# A nanobody against the signal recognition particle 19 kDa protein

A glutamine projects from a helix at this binding site, offering an amide that can both donate and accept hydrogen bonds. It belongs to the target, the signal recognition particle 19 kDa protein of a Candidatus Bathyarchaeota archaeon. The binder is a 113-residue nanobody.

Target sequence: MGLKRPNRQIIWPSNIDSTKTRLQGRKIPLPRAIRQPSLKEVVEAARALELDPQPTEKAAKPGTTWDKTGYIEIKKTGSKIQTLKGIAGEVAKIRQRQIPPPPIQAKKR

Starting nanobody: EVQLVESGGGVVQPGGSLRLSCVASRILDDDSTFAWYRQTPGNQRDWLATIIGIDSRNYADSVKGRFTVSRDNAKNTVYLQMNSLRPEDTALYYCRDHGYDYWGQGTLVTVSS

The two are predicted to dock like this:
């Protein structure tokens, strides 16, 4: 676990993970959470939101030392909860882009 | 298809202010994320500001302190308030609904004495 820096904050995948309890680190409501988000997905989401992620792999959150997911350090931009909801939403959109769409009509009539 | 329409651009003198608007074709909720970018000819689009949900706002260093992003969900609109404008802020300004490939057509801002 790294030290916090001014204007930066630590985000763990468990913070948005629907398979984790709040004691295990989840900080957003279950309907907004993501099932088993990977560190890679969290990095990609934070980068897309321009949060300047700096990942550290294979670290475990204090209190859940068995769960070595790693974490990211990002810019502080507002409340942590709102930022986590934004990251979760972006992970969901990343997952949707990985599903090939059916052939699409290019224009609505 | 999600559409975004930017407006509020124009010609302004250095030191002046403009407020850009971005009207979305979908209903905005408290969890959506929007961003503003700008582009000059021959260059890639530069990120300027993002609003994540209600209260999380992030700015590029070049505009921090001068630009403010905000939203009014009742009007399906995102705003960019631009103060202390400089000639180097001259560009075509775009908003983006985050996670989609759609951009608006842009609104031109010219800062010229």

All structures and binding outcomes here are computational estimates, and none has been measured. Residues are numbered sequentially along each chain, not by an antibody numbering scheme.

The glutamine is target Q82, and its helix continues through T83, K85, E90 and K93. Nearby lie a loop carrying T77, a helix end and loop spanning A48 to L51, and the helical R32. In the starting model, the nanobody's CDR2 lies against Q82, T77 and L51, CDR1 reaches R32 and L49, and CDR3 meets A48, E90 and K93. Framework W47 rests on target E50.

Each step is compared with the parent sequence, meaning the best design so far. Mutations are always in the binder.

## The CDR2 turn and CDR1

Step 1 makes I54->L, and predicted binding is essentially unchanged. Both isomers hydrogen-bond to target Q82 through their backbone, which may be why moving a side-chain branch matters little. Elsewhere, binder D101 gains a salt bridge to target K93, while binder D55 and H98 lose their packing on target Q82 and L49, respectively. The parent sequence stays as it is.

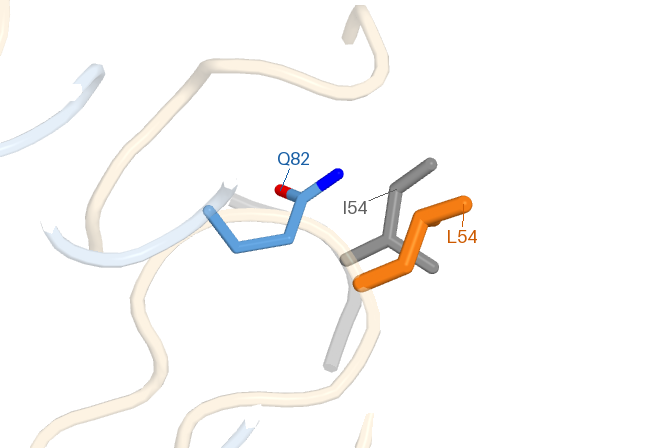
I54->L beside target Q82, with the old side chain in gray, the new one in orange and target residues in blue. Each close-up shows one of several predicted models, with close polar atoms joined by dashes; the text goes by what most predictions agree on, which may be fewer bonds.

In step 2, S56->K is predicted to diminish binding sharply. The parent's small serine hydrogen-bonds to target T77 and T83, bridging the loop and the helix. With lysine, no reliable binding arrangement emerges, possibly because a long, charged side chain cannot fit between them. Serine stays.

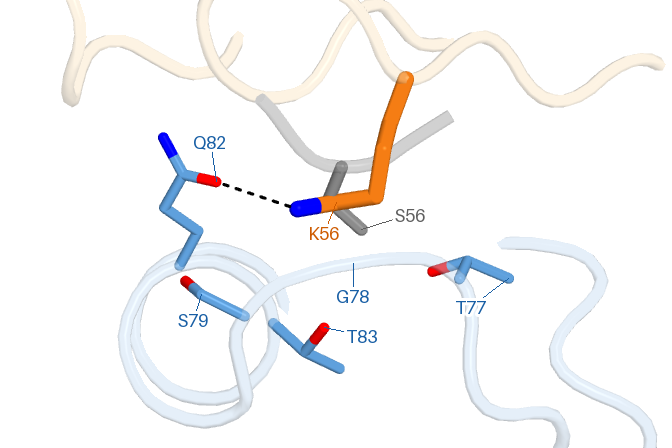
S56->K among target T77, S79, Q82 and T83.

Step 3 combines D31->Q/G53->R, and predicted binding is greatly reduced. In CDR1, D31 packs against target R32 and forms a salt bridge that neutral glutamine cannot make. In CDR2, G53 only grazes target Q82, and arginine adds considerable bulk next to the helix. The variant cannot be placed with confidence, and either mutation could be responsible. Both are dropped.

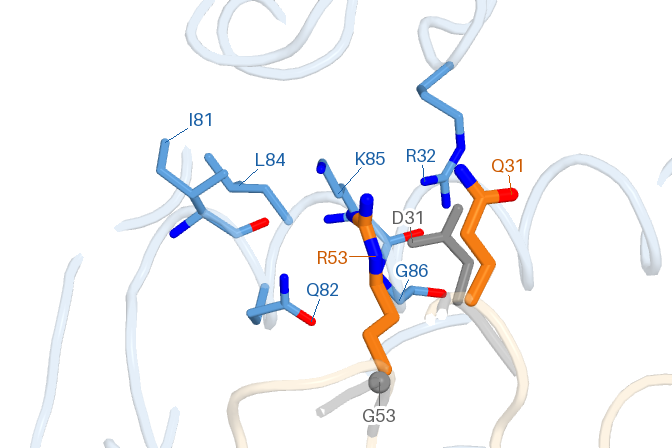
D31->Q/G53->R laid onto the parent's pose, near target R32, Q82, K85 and G86.

S56->D, in step 4, also brings a large drop in predicted binding. Aspartate could in principle accept hydrogen bonds from target T77 and T83, serine's partners, but the modelled complex becomes uncertain. Since both signs of charge fare badly, the likelier problem is added size or the cost of burying any charge. The mutation is discarded.

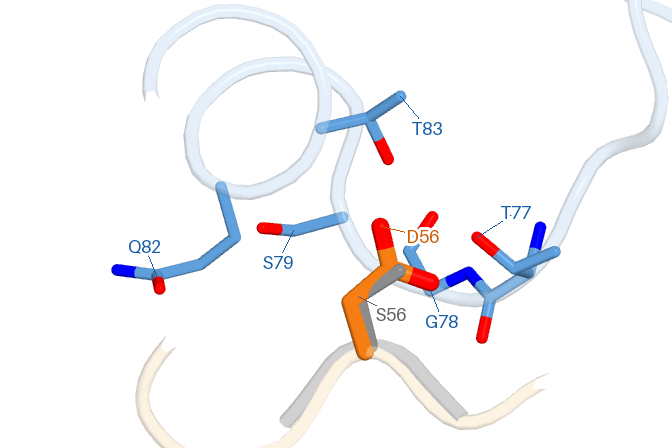
S56->D laid onto the parent's pose, with target T77, S79, Q82 and T83.

With S56->R in step 5, predicted binding is again much reduced. Arginine has ample hydrogen-bond donors, yet no dependable arrangement replaces serine's bonds to target T77 and T83. This fits the idea of a cramped space, and the parent sequence is retained.

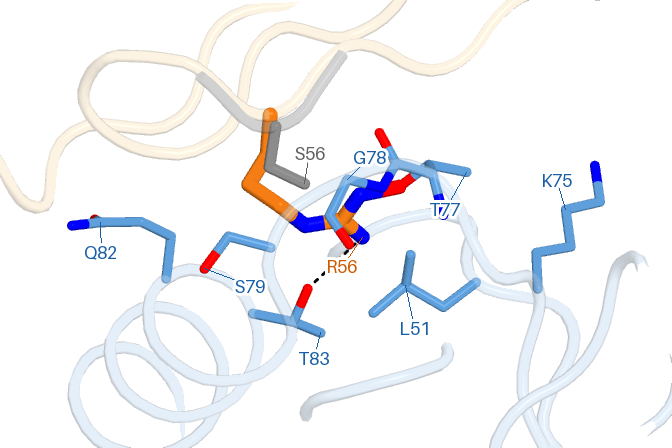
S56->R near target L51, K75, T77, Q82 and T83.

## The CDR2 strand and the CDR3 tip

Step 6 tries N58->V and leaves predicted binding about level. Asparagine hydrogen-bonds to the backbone of target E50 and packs on T77. Valine gives up that bond but packs against both K75 and T77 of the target.

Nearby, binder D55 trades packing on target Q82 for hydrogen bonds, binder S56 trades its bond to target T77 for packing, and binder I52 loses its packing on target L49. The gains and losses appear to cancel, and N58 remains.

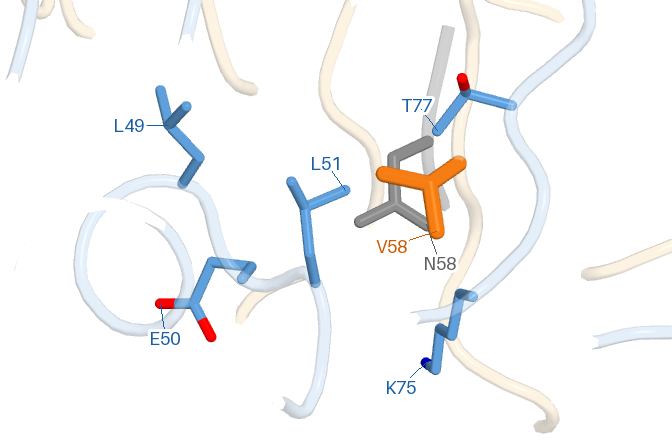
N58->V beside target E50, K75 and T77.

In step 7, G99->D is predicted to diminish binding. The CDR3 glycine hydrogen-bonds through its backbone to target R97, whereas the aspartate variant has no trustworthy placement. An acid might seem suited to target K93 and R97, but target E90 is also close and could repel it. Glycine is kept.

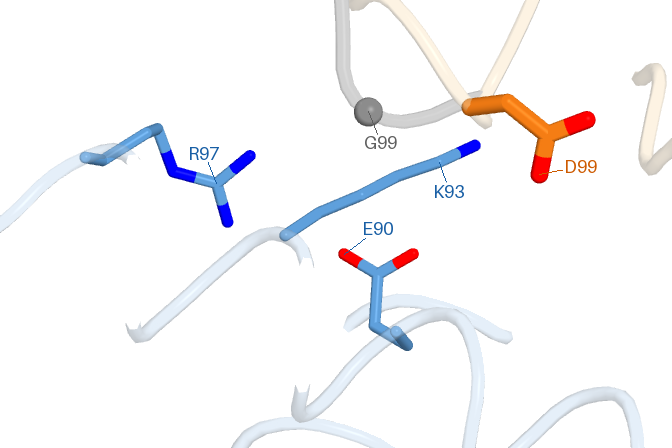
G99->D laid onto the parent's pose, near target E90, K93 and R97.

Predicted binding falls steeply with R57->S in step 8. Binder R57 and target T77 share a hydrogen bond between their backbones, which serine could also make, yet the variant finds no convincing fit. The contacts do not explain the loss, and the mutation is dropped.

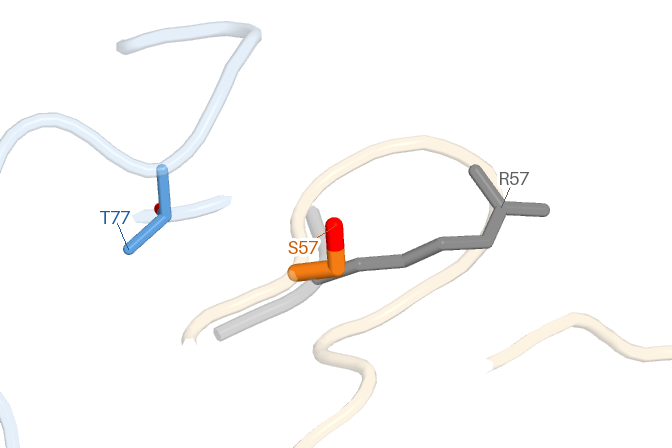
R57->S next to target T77.

Step 9 tests R57->T, and predicted binding is reduced, though less severely than with serine. Threonine generally suits an extended backbone, but the pairing with target T77 is again not confidently modelled. Arginine's side chain may help support CDR2 in a way neither short residue does. It stays in the parent sequence.

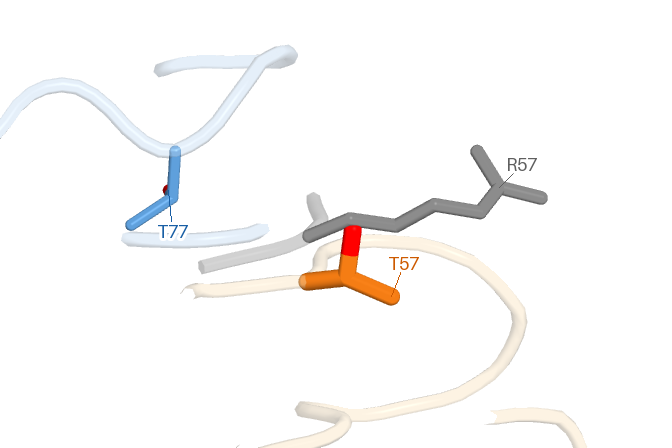
R57->T next to target T77.

## CDR2 along the Q82 helix

G53->N, in step 10, makes no real difference to predicted binding. Where glycine only brushes target Q82, asparagine hydrogen-bonds to its backbone, and the nanobody shifts. Binder D55, N58 and Y59 gain hydrogen bonds to target S79, L49 and K75, respectively, while binder D31, T33 and I52 lose packing on target R32, L49 and L51.

A modest side chain therefore seems to fit here, but the new bonds come at the expense of packing. The mutation is not carried forward.

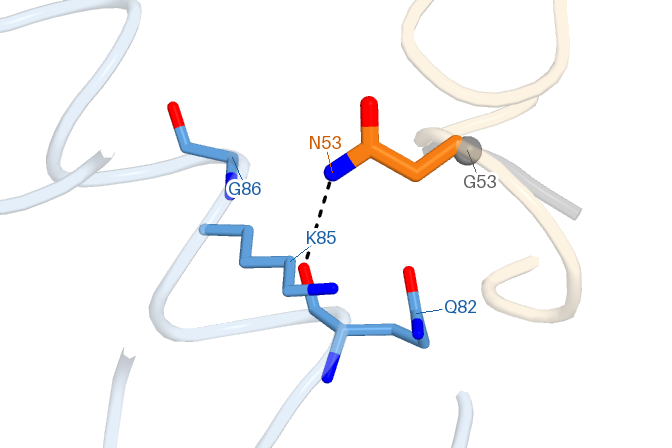
G53->N against target Q82, K85 and G86.

Step 11 introduces S56->A, and predicted binding is improved. Alanine gives up serine's hydrogen bonds to target T77 and T83, making only light contact with them and with S79 and Q82. Binder N58 moves its packing from target T77 to K75, the backbone of binder Y59 bonds to that same lysine, and binder D55 loses its packing on target Q82.

Taken with the lysine, aspartate and arginine results, this suggests that being small and uncharged matters more here than having a hydroxyl. The A56 variant becomes the parent sequence.

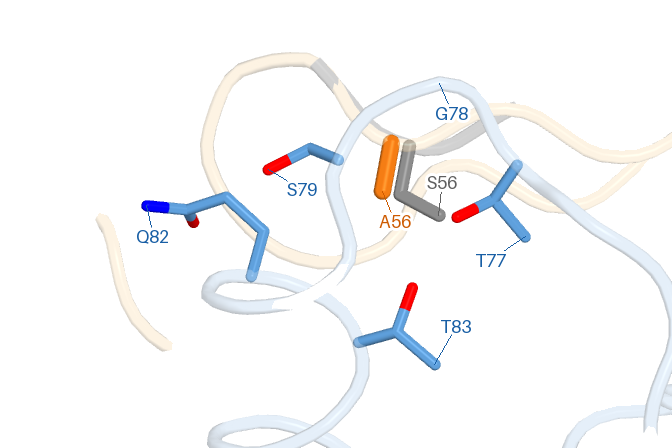
S56->A among target T77, S79, Q82 and T83.

In step 12, I52->N is predicted to diminish binding greatly. Isoleucine packs against target L49 and L51, a nonpolar patch on an otherwise largely polar site. The asparagine variant has no well-defined placement, plausibly because an amide sheds water there without finding partners to replace it. I52 is retained.

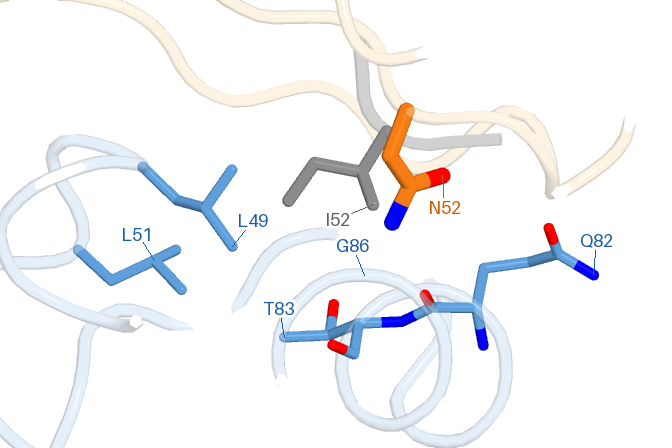
I52->N laid onto the parent's pose, with target L49, L51, Q82 and G86.

D55->R is predicted to boost binding in step 13. The aspartate makes only glancing contact with target T77, S79 and Q82. With arginine in place, the backbones of binder residues 55 and 56 both hydrogen-bond to target Q82, although binder I52 loses its packing on target L51.

Because the new bonds come from the main chain, the benefit may reflect a better-seated turn more than any pairing of the new charge. R55 joins A56 in the parent sequence.

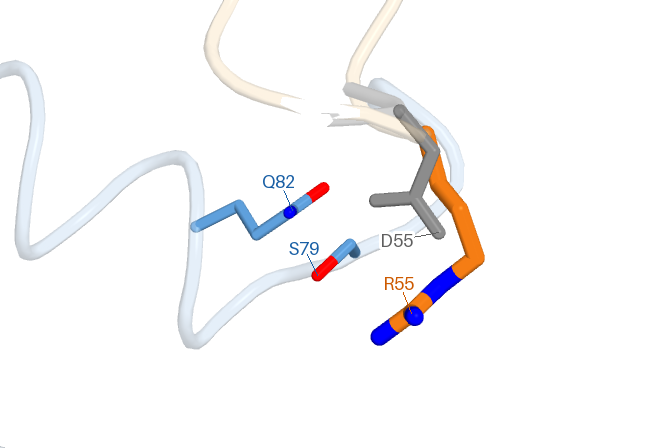
D55->R beside target S79 and Q82.

## CDR3 and the loops facing the helices

Predicted binding is improved by G99->N in step 14. Glycine and asparagine alike only skim target K93, and the one new contact brings binder R96 near that lysine, an unfavorable meeting of like charges. The contacts do not account for the gain. Asparagine may steady the loop without aspartate's charge, though the two are tested in different parent sequences. N99 is carried forward.

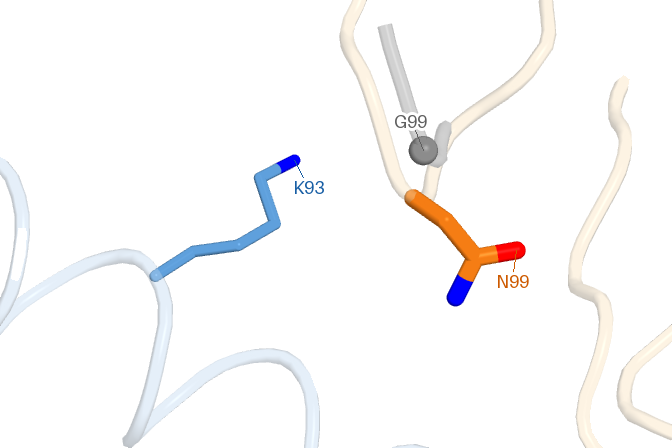
G99->N near target K93.

Step 15 makes D101->Q, and predicted binding is reduced. In the current parent, this CDR3 aspartate forms salt bridges with target K93 and R97, while glutamine keeps no lasting contact with the target. Binder N58 also loses its packing on target K75, and binder R96 moves away from target K93. Easing that repulsion apparently does not make up for the lost contacts, so D101 stays.

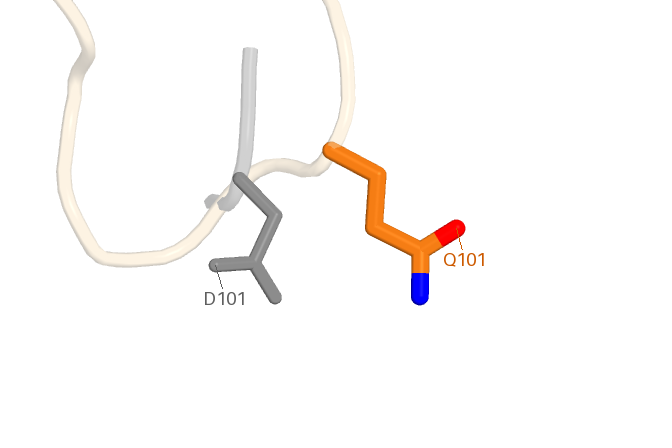
D101->Q with the old binder laid onto the new pose, and no target residue close enough to be drawn.

The pair G53->P/I54->L, in step 16, is predicted to diminish binding drastically. In the parent, G53 lightly touches target Q82 and the I54 backbone hydrogen-bonds to it, but the variant cannot be positioned reliably. Proline is the likelier cause, since it restricts the backbone and leucine alone is tolerated in the starting design. It is not tested by itself, however. Neither mutation is kept.

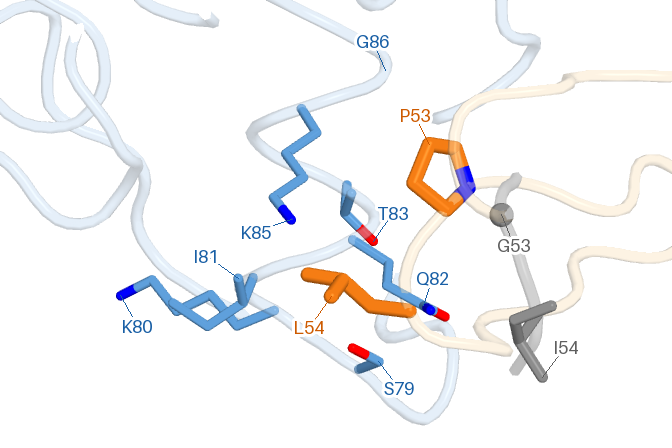
G53->P/I54->L laid onto the parent's pose, along target S79, Q82, K85 and G86.

Step 17 joins D31->Y/H98->R, and predicted binding is improved. In CDR1, tyrosine gives up aspartate's salt bridges to target R32 and K85 but packs against both, as an aromatic ring can against long basic side chains. Neighboring acids take over the charge pairing: binder D29 with target R32, and binder D30 with target K85.

In CDR3, arginine turns histidine's hydrogen bond to target E90 into a salt bridge. It keeps the packing on target A48 and its own backbone bond to target K93. It loses the packing on target L49 and the bond to the A48 backbone, and its charge sits near K93. Neither mutation can be credited separately, and both are kept.

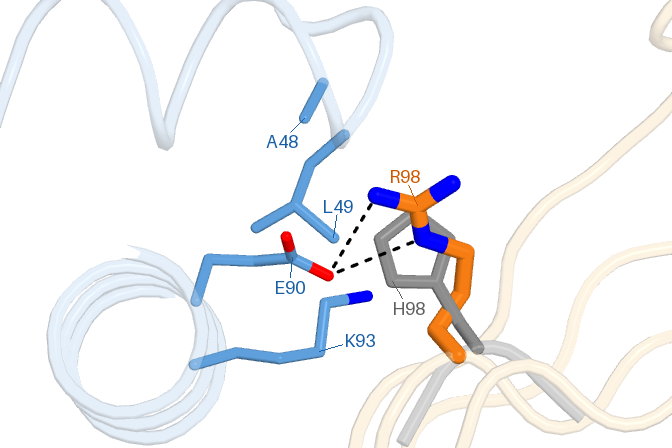
H98->R among target A48, L49, E90 and K93.

## The resulting interface

The best design overall carries D31->Y/D55->R/S56->A/H98->R/G99->N. Its predicted binding is far better than that of the starting nanobody, and its interface is modelled with confidence.

Final nanobody: EVQLVESGGGVVQPGGSLRLSCVASRILDDYSTFAWYRQTPGNQRDWLATIIGIRARNYADSVKGRFTVSRDNAKNTVYLQMNSLRPEDTALYYCRDRNYDYWGQGTLVTVSS

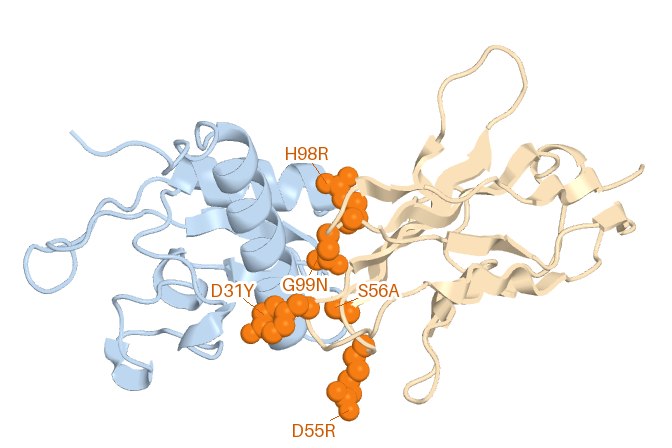
The whole final complex, with the target in pale blue, the binder in pale orange and side chains that differ from the start as orange spheres.

## What this target wants

The predictions favor a CDR2 that grips the target largely through its backbone: positions 54 to 56 bond to target Q82, R57 to target T77, and Y59 to target K75. Position 56 does best with a small, uncharged side chain, and 55 does better with arginine than aspartate. Position 52 appears to need a hydrophobic residue, with isoleucine finally packing on target Q82 and G86. Binder positions 53, 54 and 58 tolerate asparagine, leucine and valine, respectively, with no predicted gain.

On either side, the models favor complementary charges. Binder D29 and D30 pair with target R32 and K85 while Y31 packs against them, binder R98 pairs with target E90, and binder D101 with target K93. The support for Y31 and R98 applies to the two together. Neutral asparagine is preferred at binder position 99.

The predictions argue against large or charged residues at binder position 56, a polar amide at 52, serine or threonine at 57, aspartate at 99, and loss of the acid at 101. Arginine and proline at 53 are also suspect, although each is tried only alongside another mutation.